Q: The target is a bacterial DUF86 domain-containing protein.

Target sequence: MSEINTRITQIISVLEKEDVLLSDVSQRLFDAQILDENWLKNTLAKPEGIDKLESFGSKFCRMQDTFVDKLAPILLTKLGEISSSAVNNLNKLERLNIVSDANNWLDMRLLRNKLVYEYVNDTSELLEHLLLAKESSKQLHNSYSKVKNILNEILI

Starting minibinder sequence: NAEFERKIRILIDLKITRDKAKARGDYEEYAYMDEMFHDLKEQLLEDHKNNNYAQSYLEIILSL

A: All structures and binding effects discussed here are computed predictions, not measurements.

Q: The first trial is I10F, in the binder's first helix. How does it compare with the starting design?

A: Computed binding goes down sharply. The binder's Ile10 rests against the target's Asn103, Leu106 and Asp107, and with phenylalanine there, no reliable bound arrangement emerges. The ring may be too bulky for that space. The starting design remains the reference, the best design so far, on which each new mutation is made.

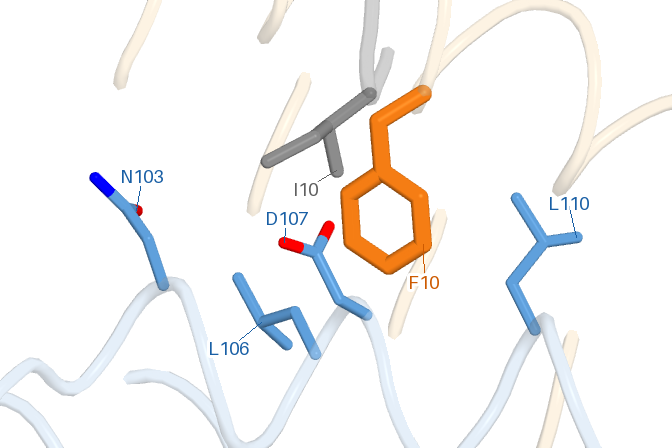
I10F beside target Asn103, Leu106, Asp107 and Leu110, with the old side chain in gray, the new one in orange and target residues in blue. Throughout, dashed lines are the polar contacts of just the one model drawn; a bond that most other predictions lack is treated as absent in the text.

Q: What about methionine at the same position, I10M?

A: It scores far below the reference, and again the binder cannot be placed with confidence. Methionine is flexible and close to isoleucine in size, so hydrophobicity alone seems insufficient. The site may prefer isoleucine's shorter, branched shape.

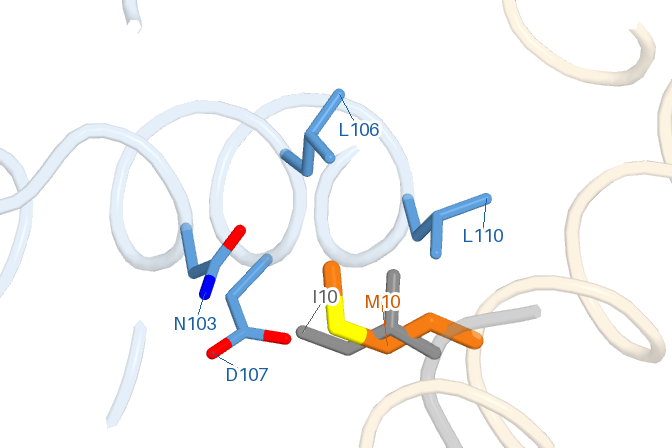
I10M with target Asn103, Leu106, Asp107 and Leu110.

Q: What does E29R do in the second helix?

A: It is predicted to be very harmful. The binder's Glu29 forms a salt bridge with target Arg109 and a hydrogen bond with target Asn113, while the variant has no dependable docked position. Reversing the charge probably turns attraction to Arg109 into repulsion, and Glu29 stays.

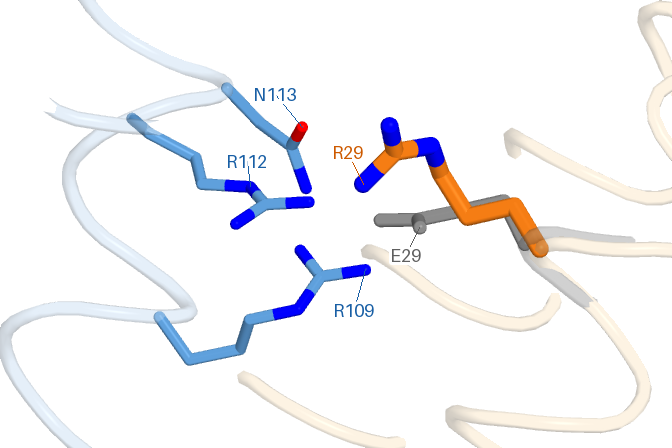
E29R laid onto the earlier design's pose, with target Arg109, Arg112 and Asn113.

Q: How does E3A fare, near the start of the first helix?

A: It outperforms the reference in silico. The binder's Glu3 hydrogen-bonds to target Asn103, but it also puts a negative charge near target Asp101. Alanine makes no lasting contact with the target, which suggests that relieving the repulsion is worth more than the hydrogen bond. The E3A design becomes the reference.

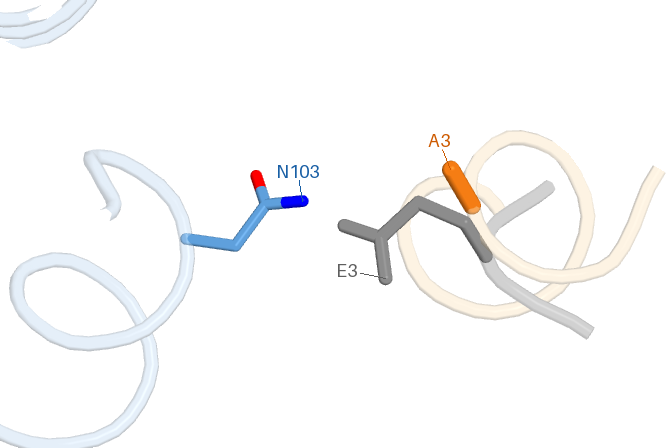
E3A next to target Asn103.

Q: With that reference, what happens with I10N?

A: It is predicted to bind worse, so Ile10 stays. Asparagine touches target Leu106 and Leu110 and hydrogen-bonds to Asp107, but gives up isoleucine's contact with Asn103. Elsewhere, binder Leu14 reaches target Leu106, and binder Asp39 engages target Asn88. Against that, the hydrogen bonds from binder Arg6 to target Asn104 and from binder Glu29 to target Asn113 disappear, and binder Tyr32 comes off target Arg109. A polar amide in this partly hydrophobic spot may shift the whole interface.

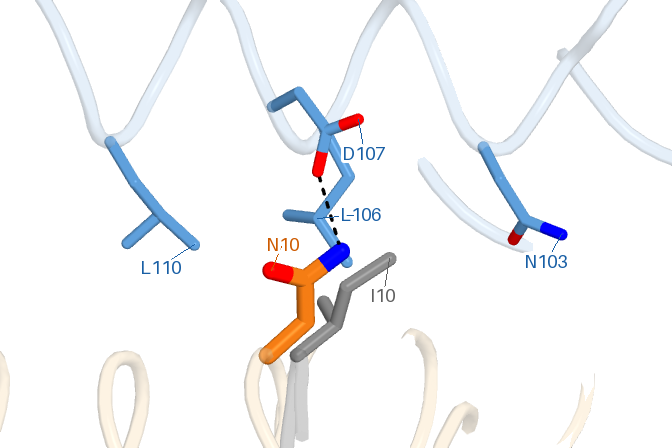
I10N among target Asn103, Leu106, Asp107 and Leu110.

Q: And K49R, toward the end of the second helix?

A: Computed binding is essentially unchanged. Neither lysine nor arginine holds a contact with the target from here, and the charge is the same, so the interface probably feels little difference. The mutation is not carried forward.

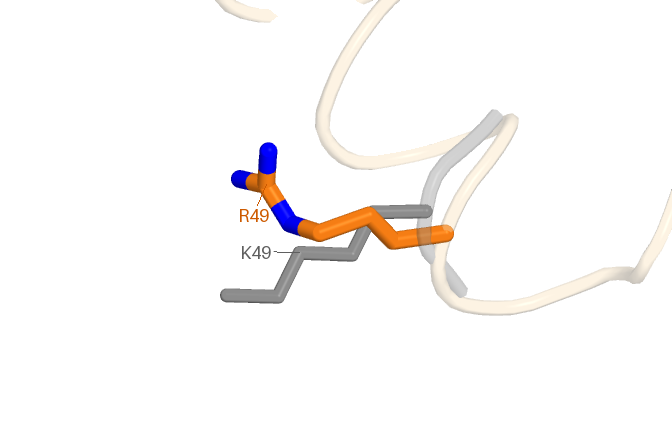
K49R, with no target residue near enough to be drawn.

Q: What is the prediction for L40Y, also in the second helix?

A: Computed binding goes up. The binder's Leu40 only grazes target Val87, whereas tyrosine lies against target Leu106 and hydrogen-bonds to target Asn103, although binder Lys7 loses its contact with that asparagine. The longer side chain seems to suit a mixed surface, offering a ring to the leucine and a hydroxyl to the amide. The reference is now E3A+L40Y.

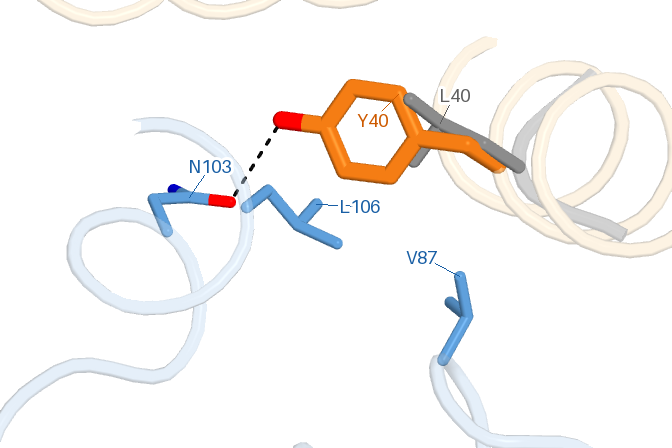
L40Y with target Val87, Asn103 and Leu106.

Q: The next trial is Y32R, in the same helix. How does it do?

A: It underperforms in silico and is dropped. The binder's Tyr32 hydrogen-bonds to target Asp69 and lies against both Asp69 and Arg109. Arginine loses those contacts and brings a positive charge close to the target's Arg109 and Arg112. A salt bridge appears between binder Asp13 and target Lys114, but apparently cannot offset the lost packing and likely repulsion.

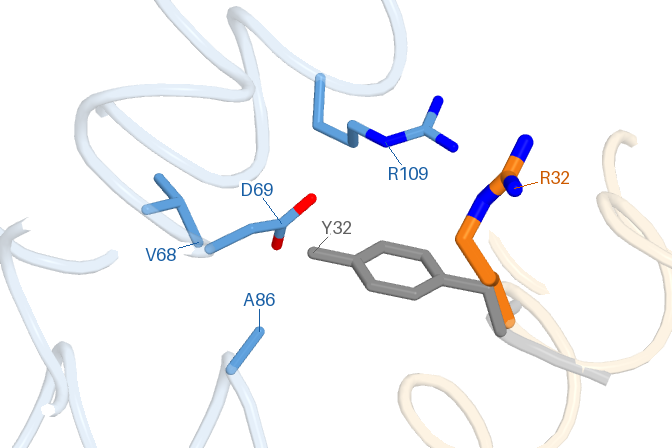
Y32R with target Val68, Asp69, Ala86 and Arg109.

Q: Back in the first helix, what does R6M do?

A: It is predicted to bind far worse. The binder's Arg6 makes salt bridges with the target's Asp101 and Asp107 and a hydrogen bond with Asn104. Methionine is long but uncharged, and no convincing complex is found with it. Losing the match to this acidic patch is the likely cause, and Arg6 is kept.

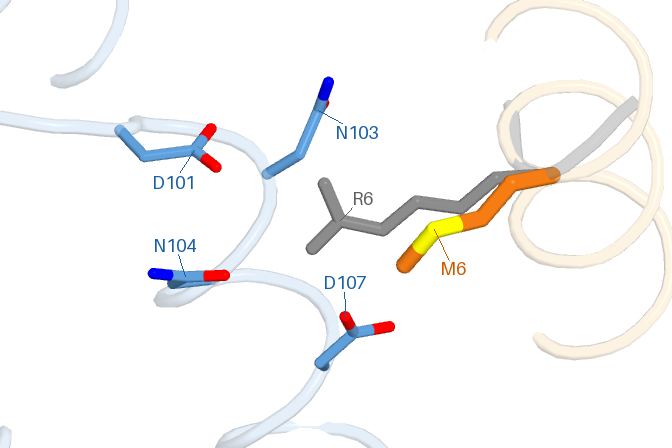
R6M laid onto the earlier design's pose, with target Asp101, Asn103, Asn104 and Asp107.

Q: And L14M, two turns along that helix?

A: This mutation is predicted to be helpful. The binder's Leu14 touches target Leu110, while methionine spans both Leu106 and Leu110. Other contacts form along the helix: binder Asp13 makes a salt bridge with target Lys114, binder Thr17 meets target Asn113, and binder Arg24 meets target Tyr119. The flexible, unbranched side chain may let the helix settle more snugly. The reference becomes E3A+L14M+L40Y.

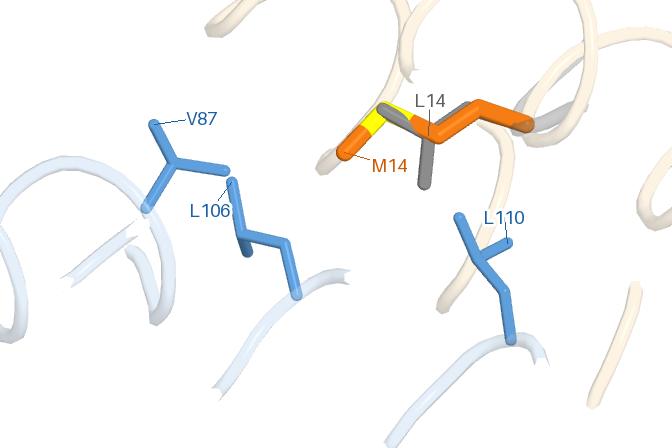
L14M with target Val87, Leu106 and Leu110.

Q: What comes of M36D, in the middle of the second helix?

A: It scores far below the reference and is discarded. The binder's Met36 nestles against target Val87 and Arg109. Aspartate still touches Val87, and adds a salt bridge to Arg109 and hydrogen bonds to the target backbone at Ala86 and Val87. However, the binder's Ile10, Thr17 and Arg24 lose their contacts with the target's Leu106, Leu110 and Tyr119, respectively. Stripping water from a charged group is costly, and the short side chain may also draw the binder into a poorer position. New polar contacts alone do not guarantee a gain.

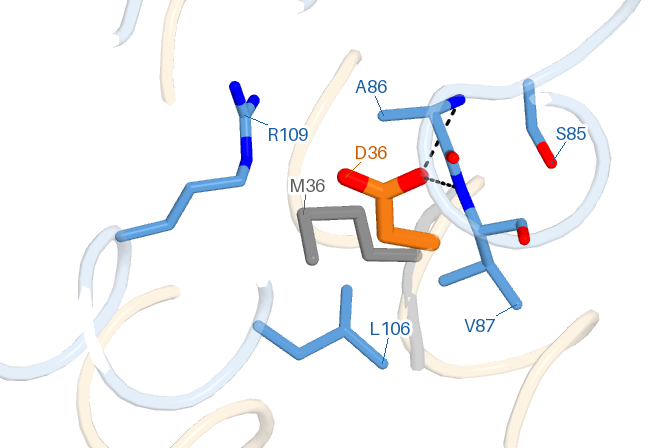
M36D with target Ser85, Ala86, Val87, Leu106 and Arg109.

Q: Returning to binder position 32, how does Y32L compare?

A: Computed binding goes down, so Tyr32 stays. Leucine only brushes target Arg109 and loses the hydrogen bond and packing with target Asp69. Since an uncharged replacement also falls short, repulsion is probably only part of the explanation for Y32R. Both results point to the value of tyrosine's ring and hydroxyl.

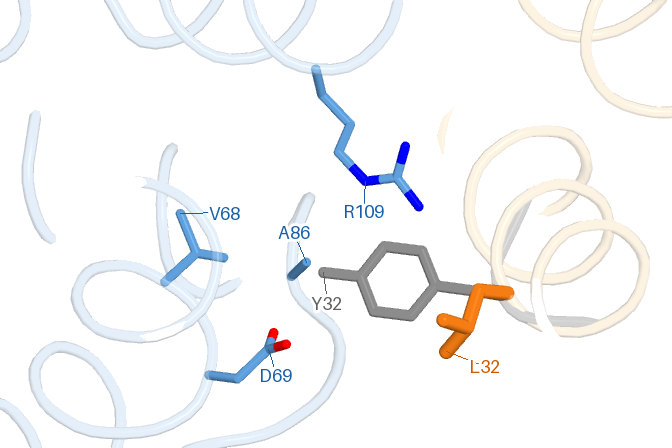
Y32L with target Val68, Asp69, Ala86 and Arg109.

Q: What about reversing a charge with R6E?

A: It is predicted to be harmful, and the reference stands. Glutamate loses the arginine's contacts with the target's Asp101, Asn103, Asn104 and Asp107, and sits near the like charge of Asp107. Binder Arg9 now forms a salt bridge with that aspartate, while target Leu106 loses contact with binder Ile10 and gains it with binder Met36. The substitute salt bridge may explain why the drop is milder than for R6M, though that trial has a different reference.

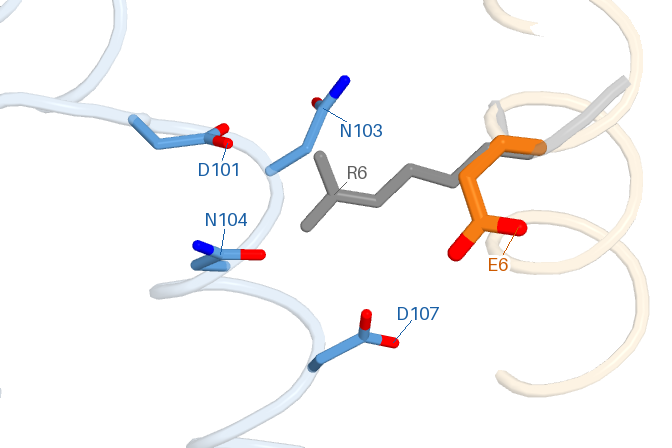
R6E with target Asp101, Asn103, Asn104 and Asp107.

Q: How does the design respond to M36I?

A: It scores about level with the reference, which keeps Met36. Isoleucine holds the contact with target Val87 but not the one with target Arg109. Taken with M36D, this suggests that a nonpolar side chain against Val87 matters more here than reaching the arginine.

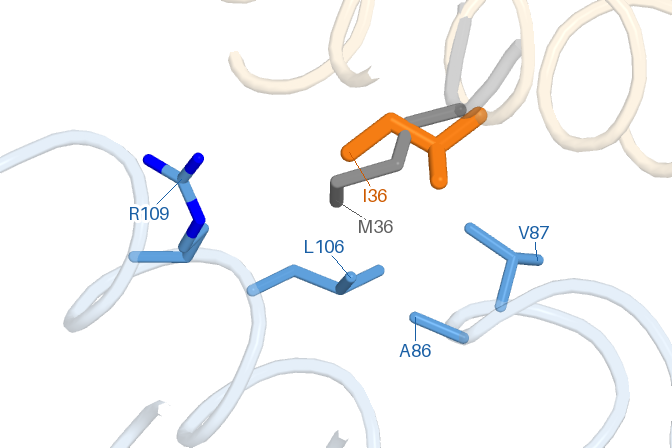
M36I with target Ala86, Val87, Leu106 and Arg109.

Q: And alanine at binder position 6, R6A?

A: Computed binding falls steeply, and the binder's placement becomes uncertain. Alanine cannot reproduce the salt bridges to target Asp101 and Asp107 or the hydrogen bond to target Asn104. Every replacement tried here removes the positive charge and underperforms, so the arginine's charge and reach both look important. Arg6 stays in the binder.

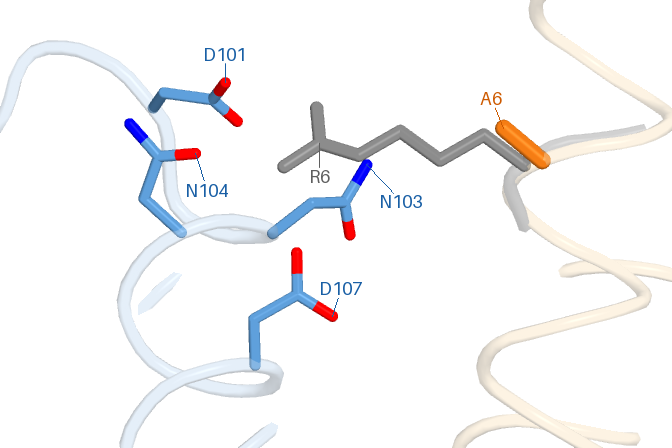
R6A laid onto the earlier design's pose, with target Asp101, Asn103, Asn104 and Asp107.

Q: What does T17I do, farther along the first helix?

A: It underperforms the reference in silico and is not kept. Like threonine, isoleucine touches target Leu110 and Asn113, so the local contacts do not explain the result. Elsewhere, the binder's Ile10, Asp13 and Arg24 stop touching the target's Leu106, Leu110 and Tyr119, respectively. The extra bulk may prop the helix away from the target.

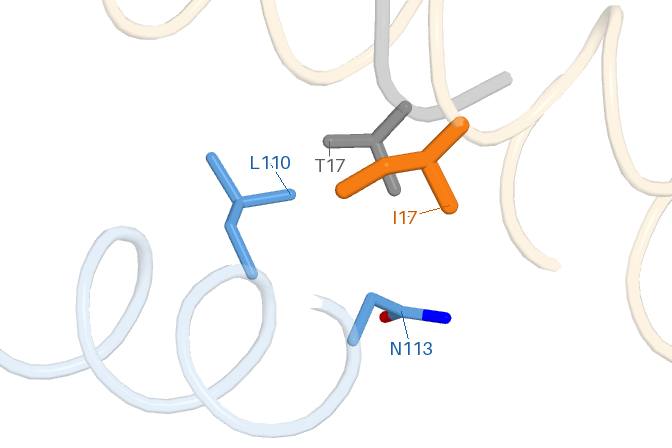
T17I with target Leu110 and Asn113.

Q: How about Q43E, in the second helix?

A: It is predicted to be harmless, with no clear gain. The binder's Gln43 hydrogen-bonds to target Asn91, and the similarly shaped glutamate does too. That bond seems to work with either an amide or a carboxylate, and the reference keeps glutamine.

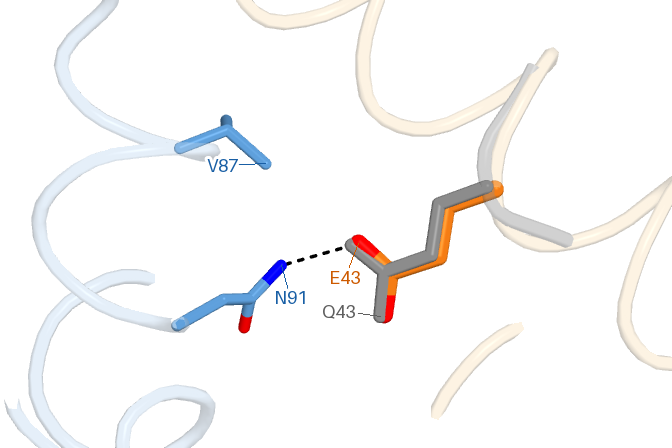
Q43E with target Val87 and Asn91.

Q: And D13E, in the first helix?

A: Computed binding holds about steady. Both acidic side chains lie against target Leu110 and form a salt bridge with target Lys114, whose flexibility may accommodate the extra length. The binder keeps Asp13.

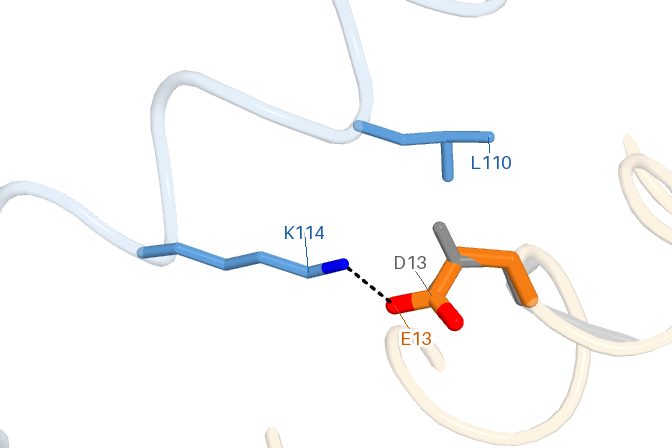
D13E with target Leu110 and Lys114.

Q: Which design comes out best overall?

A: It is E3A+L14M+L40Y, which is predicted to bind far better than the starting design and has a confidently modelled interface.

Final sequence: NAAFERKIRILIDMKITRDKAKARGDYEEYAYMDEMFHDYKEQLLEDHKNNNYAQSYLEIILSL

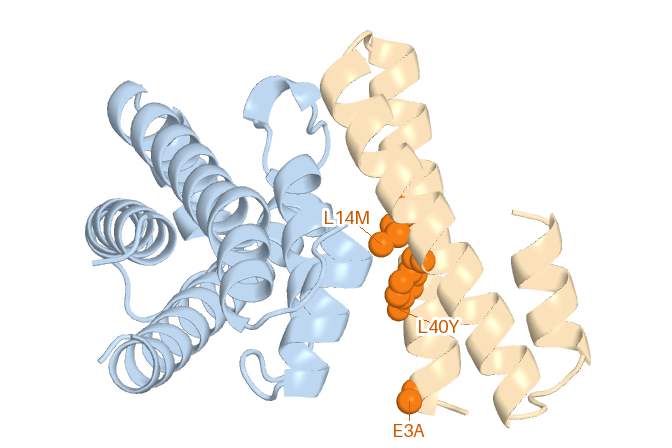
The whole final complex, with the target in pale blue, the binder in pale orange and the side chains changed by E3A+L14M+L40Y as orange spheres.

Q: What does this target want from a binder?

A: The predictions favor two helices that cover the target's Val87, Leu106 and Leu110 with well-fitted side chains. On the binder, that means branched isoleucine at 10, flexible methionine at 14 and a nonpolar residue such as methionine or isoleucine at 36. Tyrosine is favored at 32 and 40, where it combines packing with hydrogen bonds to target Asp69 and Asn103, respectively.

Around that core, they favor matched charges: binder Arg6 facing target Asp101 and Asp107, binder Glu29 facing target Arg109, and neutral alanine over glutamate at binder position 3. There is some latitude elsewhere on the binder, with either acid at 13, glutamine or glutamate at 43, and lysine or arginine at 49.

They disfavor removing the binder's Arg6, putting positive charge at 29 or 32, and putting an acid at 36. Hydrophobic replacements also need the right shape, since phenylalanine or methionine at 10, isoleucine at 17 and leucine at 32 all lower computed binding.